A methionine on a strand of ribosome-binding factor A from Microcystis, the target, lay against side chains from two helices of a 91-residue minibinder. All structures and binding outcomes described here were computed, and none was measured.

Target sequence: MANDRRVSRVSSLIKREVSQMLLMEIKDDRVGAGMVSVTDVDLSHDLQHAKIFVSIYGNEDAKAETMAGLKASAGFVRRELGQRIRLRRTPEVVFLEDSSLERGDRMLHLLDHIKTDRPPEDDDSEEE

Starting binder: SEDDRKVEELVAKGKREVGNLPSPATLRKVVRAPLRVQKRQGPDAVTSEQLAGYIVQVFGEQFADATGAEIRRLAEIVIADLREYVRRLRQ

Modelled complex:
Amino acid sequence: MANDRRVSRVSSLIKREVSQMLLMEIKDDRVGAGMVSVTDVDLSHDLQHAKIFVSIYGNEDAKAETMAGLKASAGFVRRELGQRIRLRRTPEVVFLEDSSLERGDRMLHLLDHIKTDRPPEDDDSEEE
Amino acid sequence: SEDDRKVEELVAKGKREVGNLPSPATLRKVVRAPLRVQKRQGPDAVTSEQLAGYIVQVFGEQFADATGAEIRRLAEIVIADLREYVRRLRQ
């Protein structure tokens, strides 16, 4: 469906822009209590509500503090999205915690699998 | 600052010991993120497995030439050194 493609495309844009904001632009000190990554964006079909799922690496205190900072920053993130993604109405933003440790380990496993399946080009030719 | 020197030391160490790493600018971010957390929450607040997962999630494109084993090895080097460094700062 055309709407499903639009939702997917806008979700990907939101994921990219919020990931960049988390690295460089959100000023709330609590956001830095843990190491944060965006793992998924669930955008409603009407493009009005974005659930931004995050993995937070750190101990439980770091995770709690980071989530509090993210929740306090939702308005800033929504405003920045409105400037960066040209939509008729900027979606409301909610941050939700994802199961960060399990996803991190799974991603490393998948990455090792991909590297093992690389094309037959000699990846280590520089060692010769 | 002392932190900046530690960061540059670890970037240099990582590049010596692990192949296929991205730019120094990216490596500084990889080192600074866990350092920030450890200074706020304690030297044991971040494990090497957590840093490796973070690297994949946030810097996966920049680490495209590295294997998962190389990323894990970098994370182990960084966390072990930072843990010792942060413990000394807390004395």
């Amino acid at each position: 469906m055309a709407n499903d493609r639009r939702v997917s495309r806008v979700s990907s844009l939101i994921k990219r822009e919020v990931s960049q904001m988390l690295l460089m632009e959100i000023k709330d000190d609590r956001v830095g209590a843990g190491m944060v990554s965006v793992t998924d964006v669930d955008l409603s079909h009407d493009l009005q509500h974005a659930k931004i799922f995050v993995s937070i690496y750190g101990n439980e205190d770091a995770k709690a503090e980071t989530m509090a900072g993210l929740k306090a920053s939702a308005g800033f993130v929504r405003r920045e999205l409105g400037q960066r993604i040209r939509l008729r109405r900027t979606p409301e933003v909610v941050f939700l915690e994802d199961s960060s440790l399990e996803r991190g380990d799974r991603m490393l496993h998948l990455l090792d699998h991909i590297k093992t399946d690389r094309p037959p080009e000699d990846d280590d030719s520089e060692e010769e | 600052s002392e932190d900046d020197r530690k960061v540059e030391e670890l970037v240099a160490k990582g590049k010596r010991e692990v192949g296929n790493l991205p730019s120094p600018a990216t490596l500084r971010k990889v080192v600074r993120a866990p350092l920030r957390v450890q200074k706020r929450q304690g030297p044991d607040a971040v494990t090497s497995e957590q840093l490796a997962g973070y690297i994949v999630q946030v810097f996966g494109e920049q680490f495209a030439d590295a294997t998962g084993a190389e990323i894990r090895r970098l994370a182990e080097i960084v966390i072990a050194d930072l843990r010792e460094y942060v413990r000394r700062l807390r004395q």

That residue, target Met35, met binder helices 2 and 3 and the loop between them, while helix 4 reached target Leu108 and Asp112. Each mutant was built on and compared with the reference, the best design up to that point.

Modelling placed A33I with Q41F above the starting design, and this mutant became the reference. In binder helix 2, Ile33 kept alanine's contact with target Met35. Phe41 gave up a hydrogen bond to target Glu65, but lay against Asp61, Ala62 and Glu65, with its backbone bonded to Asn59. Either larger side chain may have helped by burying more surface.

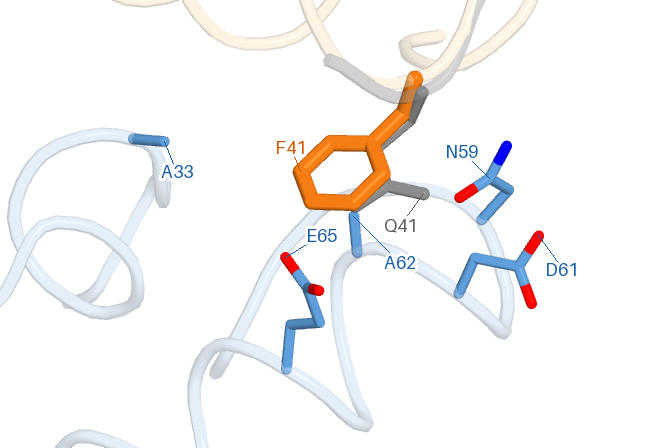
Q41F, with the old side chain gray, the new one orange, and target residues including Asn59, Asp61 and Glu65 blue. In every panel, a dashed line is a polar contact in that particular model; the text counts only contacts that most of the models share.

L51E, F59N and D65N amounted to a large predicted loss for binding. The binder shifted, and its helix 3 lost the contacts of Leu51 with target Met35 and Phe59 with target Leu23. A hydrogen bond from Glu51 to target Tyr57 and removal of a like charge near target Glu121 apparently could not repay the lost hydrophobic packing.

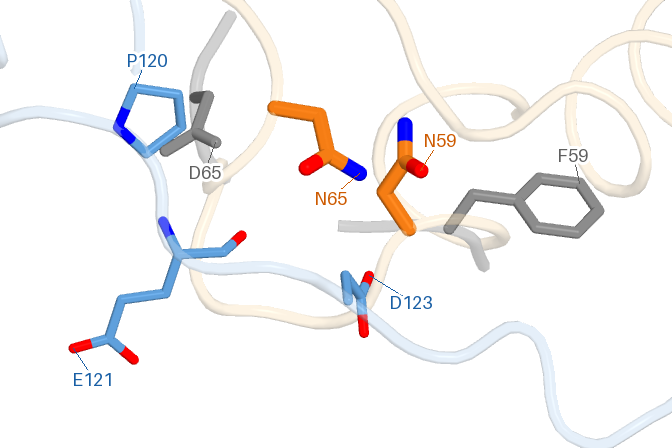
D65N and F59N near target Glu121, with the old binder laid onto the new pose.

A25Y with P34I seemed not to matter for predicted binding and was not kept. Binder position 25 stayed off the target. Ile34 settled against target Met35 as Ile33 lost it, suggesting an even trade.

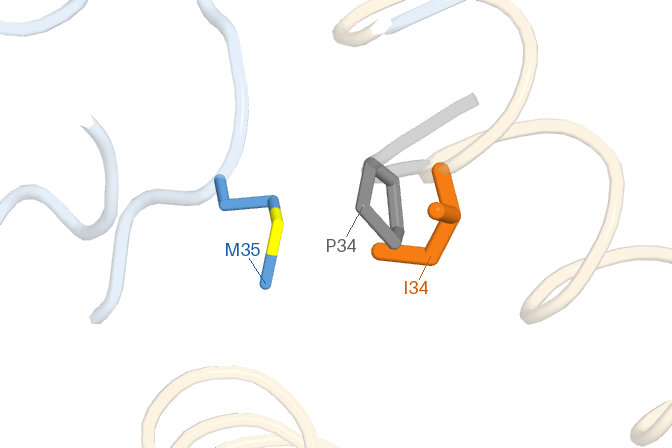
P34I beside target Met35.

Computed affinity for E49W, L51I and T67Y declined sharply from the reference. In a shifted pose, binder Trp49 only grazed target Arg118, Ile51 nearly lost target Met35, and Tyr67 lacked threonine's contact with target Lys115. Leucine's shape may have mattered at position 51, although no mutant isolated it.

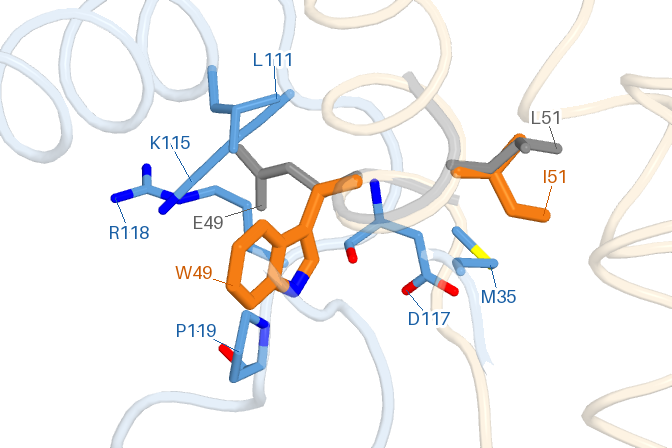
E49W and L51I near target Met35 and Arg118, with the old binder laid onto the new pose.

K15T, R40F and A69S were predicted to make a looser binder. Binder Phe40 still touched target Ala33 but could not form arginine's salt bridge with target Glu65. Ser69 lost a backbone hydrogen bond to target Asp112, while position 15 stayed outside the interface.

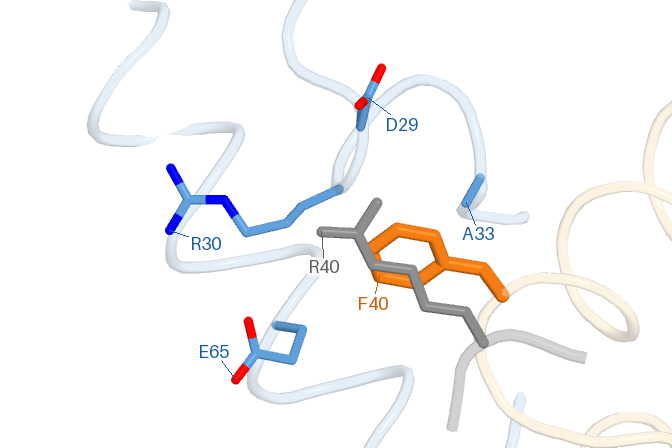
R40F with target Ala33 and Glu65.

The calculation put A45N, V46L and G68M far below the reference. In the binder loop, Asn45 hydrogen-bonded to target Asn59 and Leu46 reached target Tyr57. However, the pose moved, Gln50 lost target Gly58, and Met68 found no lasting partner. These positions may have had little room for larger residues.

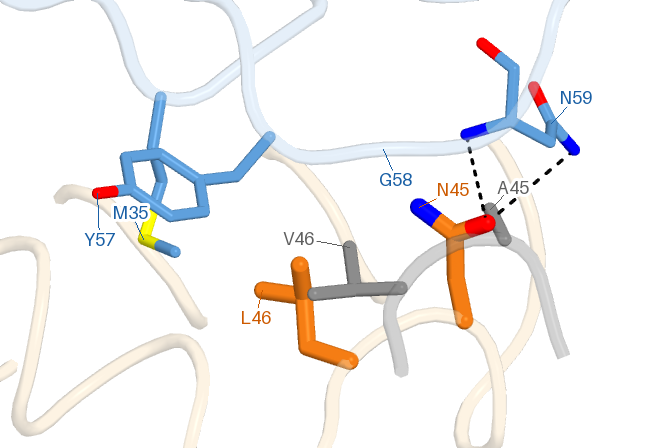
A45N and V46L with target Met35, Tyr57 and Asn59.

V37I, Y54V and A69R came out as a heavy loss for modelled binding. No reliable pose emerged, so new contacts could not be read. Binder Val37 had touched target Gly34 and Met35, and Tyr54 had covered target Met35, Val36 and Tyr57, a surface probably too broad for valine.

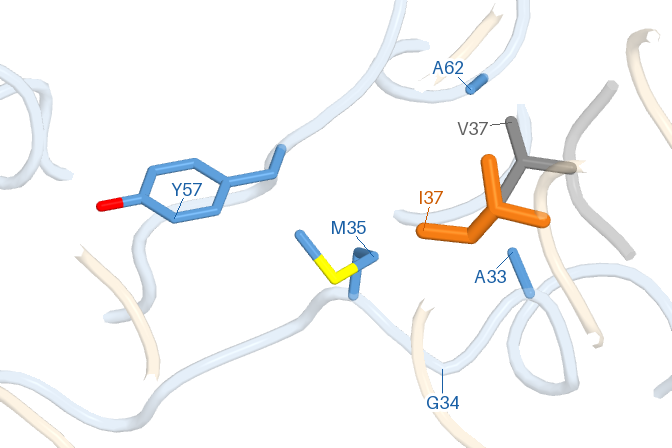
V37I with target Gly34 and Met35.

K15E, G53E and Y54R appeared to hurt predicted binding badly, and the binder's placement was again uncertain. Two charges in helix 3, where the ring of Tyr54 had met largely nonpolar target residues, were plausibly costly to bury.

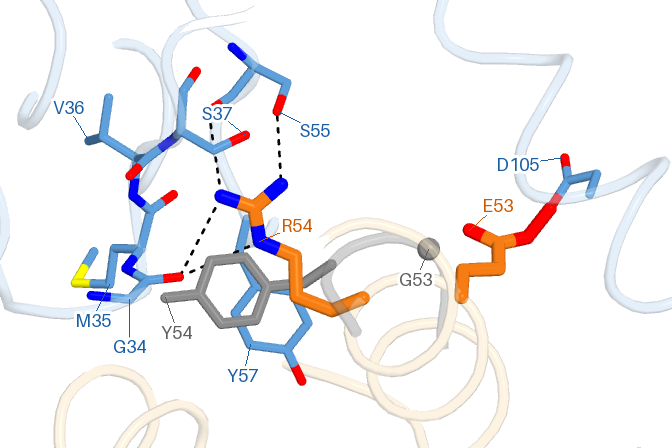
Y54R and G53E with target Met35, Val36 and Tyr57.

Predicted affinity for A25E, G53M and Y54W improved on the reference, and all three were carried forward. With the pose shifted, binder Met53 lay against target Tyr57 and Met107, where glycine had offered little. Trp54 kept tyrosine's contacts and added a hydrogen bond to the backbone of target Val36, presumably through its indole NH. Glu25 made no stable contact, so the helix 3 pair was the likelier source of the gain.

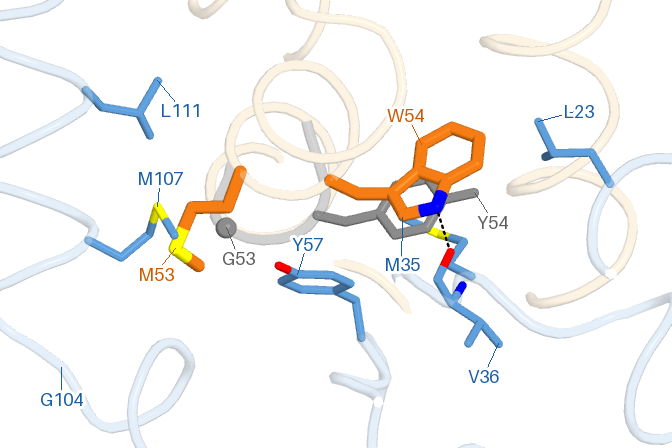
Y54W and G53M with target Val36, Tyr57 and Met107.

R40S with E49D was expected to bind neither more tightly nor more loosely, and the reference stood. Binder Ser40 lost target Arg30 and the salt bridge to Glu65, while Asp49 merely brushed target Leu108. The bridge therefore looked dispensable in this combination.

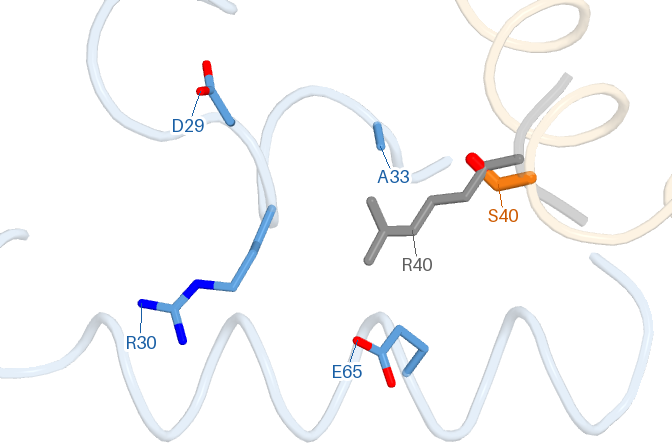
R40S with target Arg30 and Glu65.

Modelling ranked K29L, F41H and A66G above the reference, which this mutant replaced. Binder Gly66 formed a backbone-to-backbone hydrogen bond with target Ile114, perhaps allowed by glycine's flexibility in the loop. His41 kept target Ala62 and Glu65, offering a more polar ring to an acidic patch, and Leu29 had no steady partner. The individual contributions were not separated.

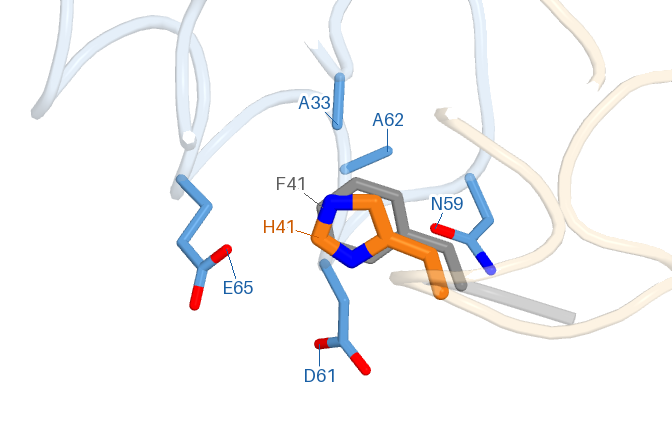
F41H with target Asp61, Ala62 and Glu65.

Q50T, W54M and F63Y read as a large computed loss, with no dependable pose. Binder Gln50 and Trp54 had hydrogen-bonded to the target backbone at Gly58 and Val36, respectively. Threonine may have been too short and methionine a poor substitute for a flat ring. Phe63 had made no stable contact.

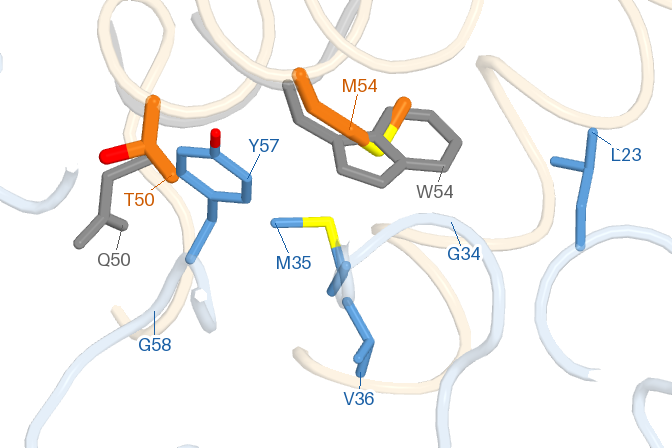
W54M and Q50T with target Val36, Tyr57 and Gly58.

L29V, A52M and W54I seemed to damage predicted binding severely and left the pose unresolved. Of these binder positions, only 54 had steadily engaged the target, again pointing to loss of the aromatic ring.

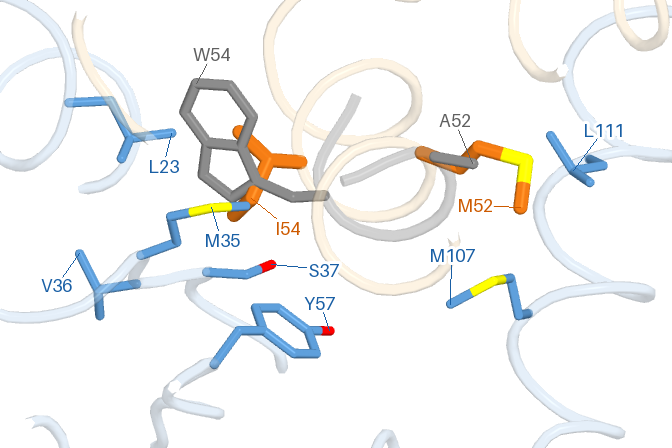
W54I and A52M with target Leu23, Met35 and Tyr57.

Modelled affinity for M53L, W54F and E84A showed no real departure from the reference, which was retained. Binder Phe54 still covered target Met35, Val36 and Tyr57, without tryptophan's hydrogen bond or its reach to target Leu23. Leu53 kept methionine's partners and added target Met107, while position 84 lay outside the interface.

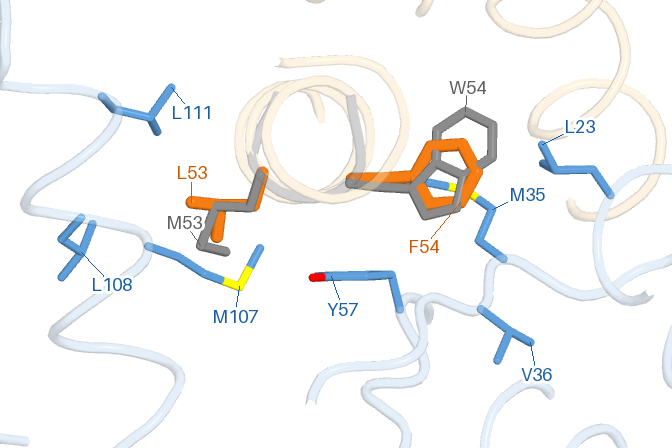
W54F and M53L with target Met35, Tyr57 and Leu108.

W54F, Q57H and D65R were predicted to leave the binder about as tight as before and were not adopted. Binder His57 only skimmed target Ser37, which glutamine had rested on, and Arg65 hardly reached target Lys115. Phe54 made the same contacts again, suggesting that the ring mattered more than the hydrogen bond.

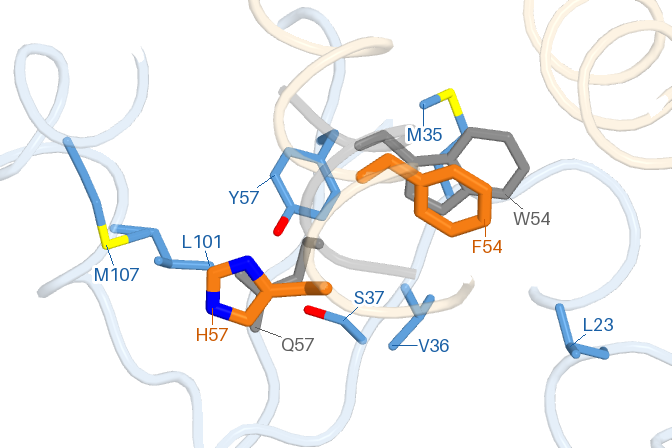
W54F and Q57H with target Val36, Ser37 and Tyr57.

The calculation placed R40M, M53L and F63Y below the reference. Binder Met40 lost the salt bridge to target Glu65 and contact with Arg30 and Ala33, and nearby binder Arg36 and Val37 also lost contacts. Leu53 had been tolerated before and Tyr63 stayed off the target. Since serine had also been tolerated at position 40, a large hydrophobic residue there may have been the trouble.

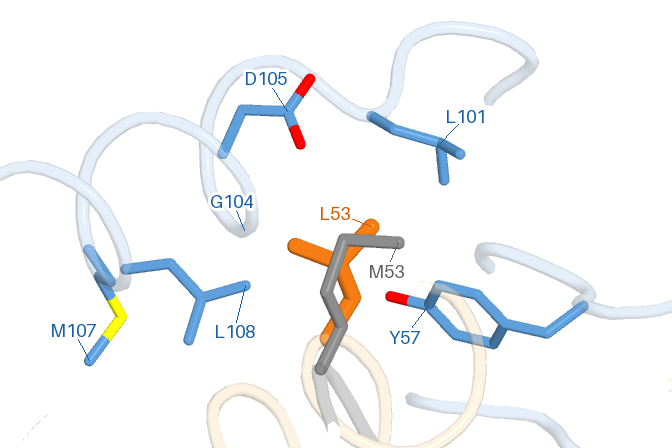
M53L with target Tyr57, Gly104 and Leu108.

R36H, H41K and R72W represented a steep predicted loss, and no trustworthy pose was found. Binder Arg36 had rested on target Ala33, His41 on target Ala62 and Glu65, and Arg72 had paired with target Asp112. Tryptophan could not preserve that salt bridge, but the cause remained uncertain.

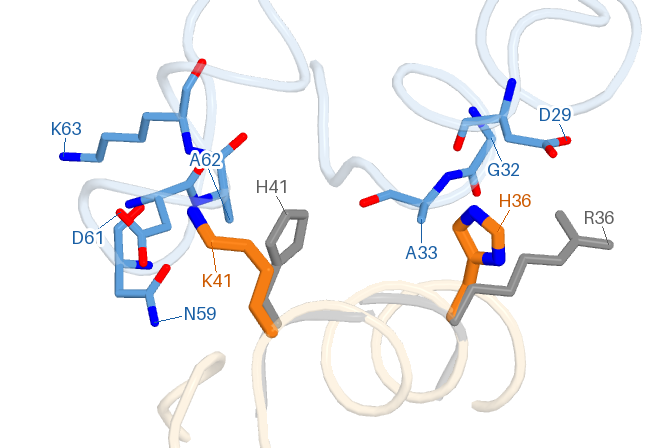
H41K and R36H near target Ala33 and Ala62, with the mutant laid onto the earlier design's pose.

The best design was the K29L, F41H and A66G mutant, which also carried A25E, A33I, G53M and Y54W. Its predicted binding was far better than the start's, and its interface was modelled with confidence.

Final binder: SEDDRKVEELVAKGKREVGNLPSPETLRLVVRIPLRVQKRHGPDAVTSEQLAMWIVQVFGEQFADGTGAEIRRLAEIVIADLREYVRRLRQ

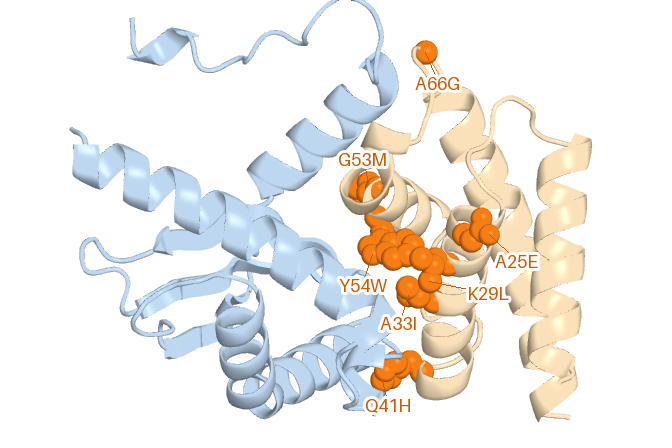
The final complex, with the target pale blue, the binder pale orange, and side chains that differ from the start as orange spheres.

Above all, the predictions favored an aromatic ring at binder position 54, over target Met35, Val36 and Tyr57. Tryptophan, phenylalanine and tyrosine were all accommodated, whereas every mutant without a ring there fared far worse. Around it they favored hydrophobic binder residues: Ile33, Val37, Val46 and Leu51 on target Met35, methionine or leucine at 53 on target Tyr57 and Leu108, and Val58 and Phe59 on target Leu23.

At the edges, the favored binder set His41 against target Glu65 and Arg72 against target Asp112, with hydrogen bonds from Ala45, Gln50 and Gly66 to the target backbone. Because mutations came in groups, the cautions were inferences: avoid charges in the hydrophobic patch, large nonpolar residues at binder position 40, and extra bulk at binder positions 45, 46, 67 and 68.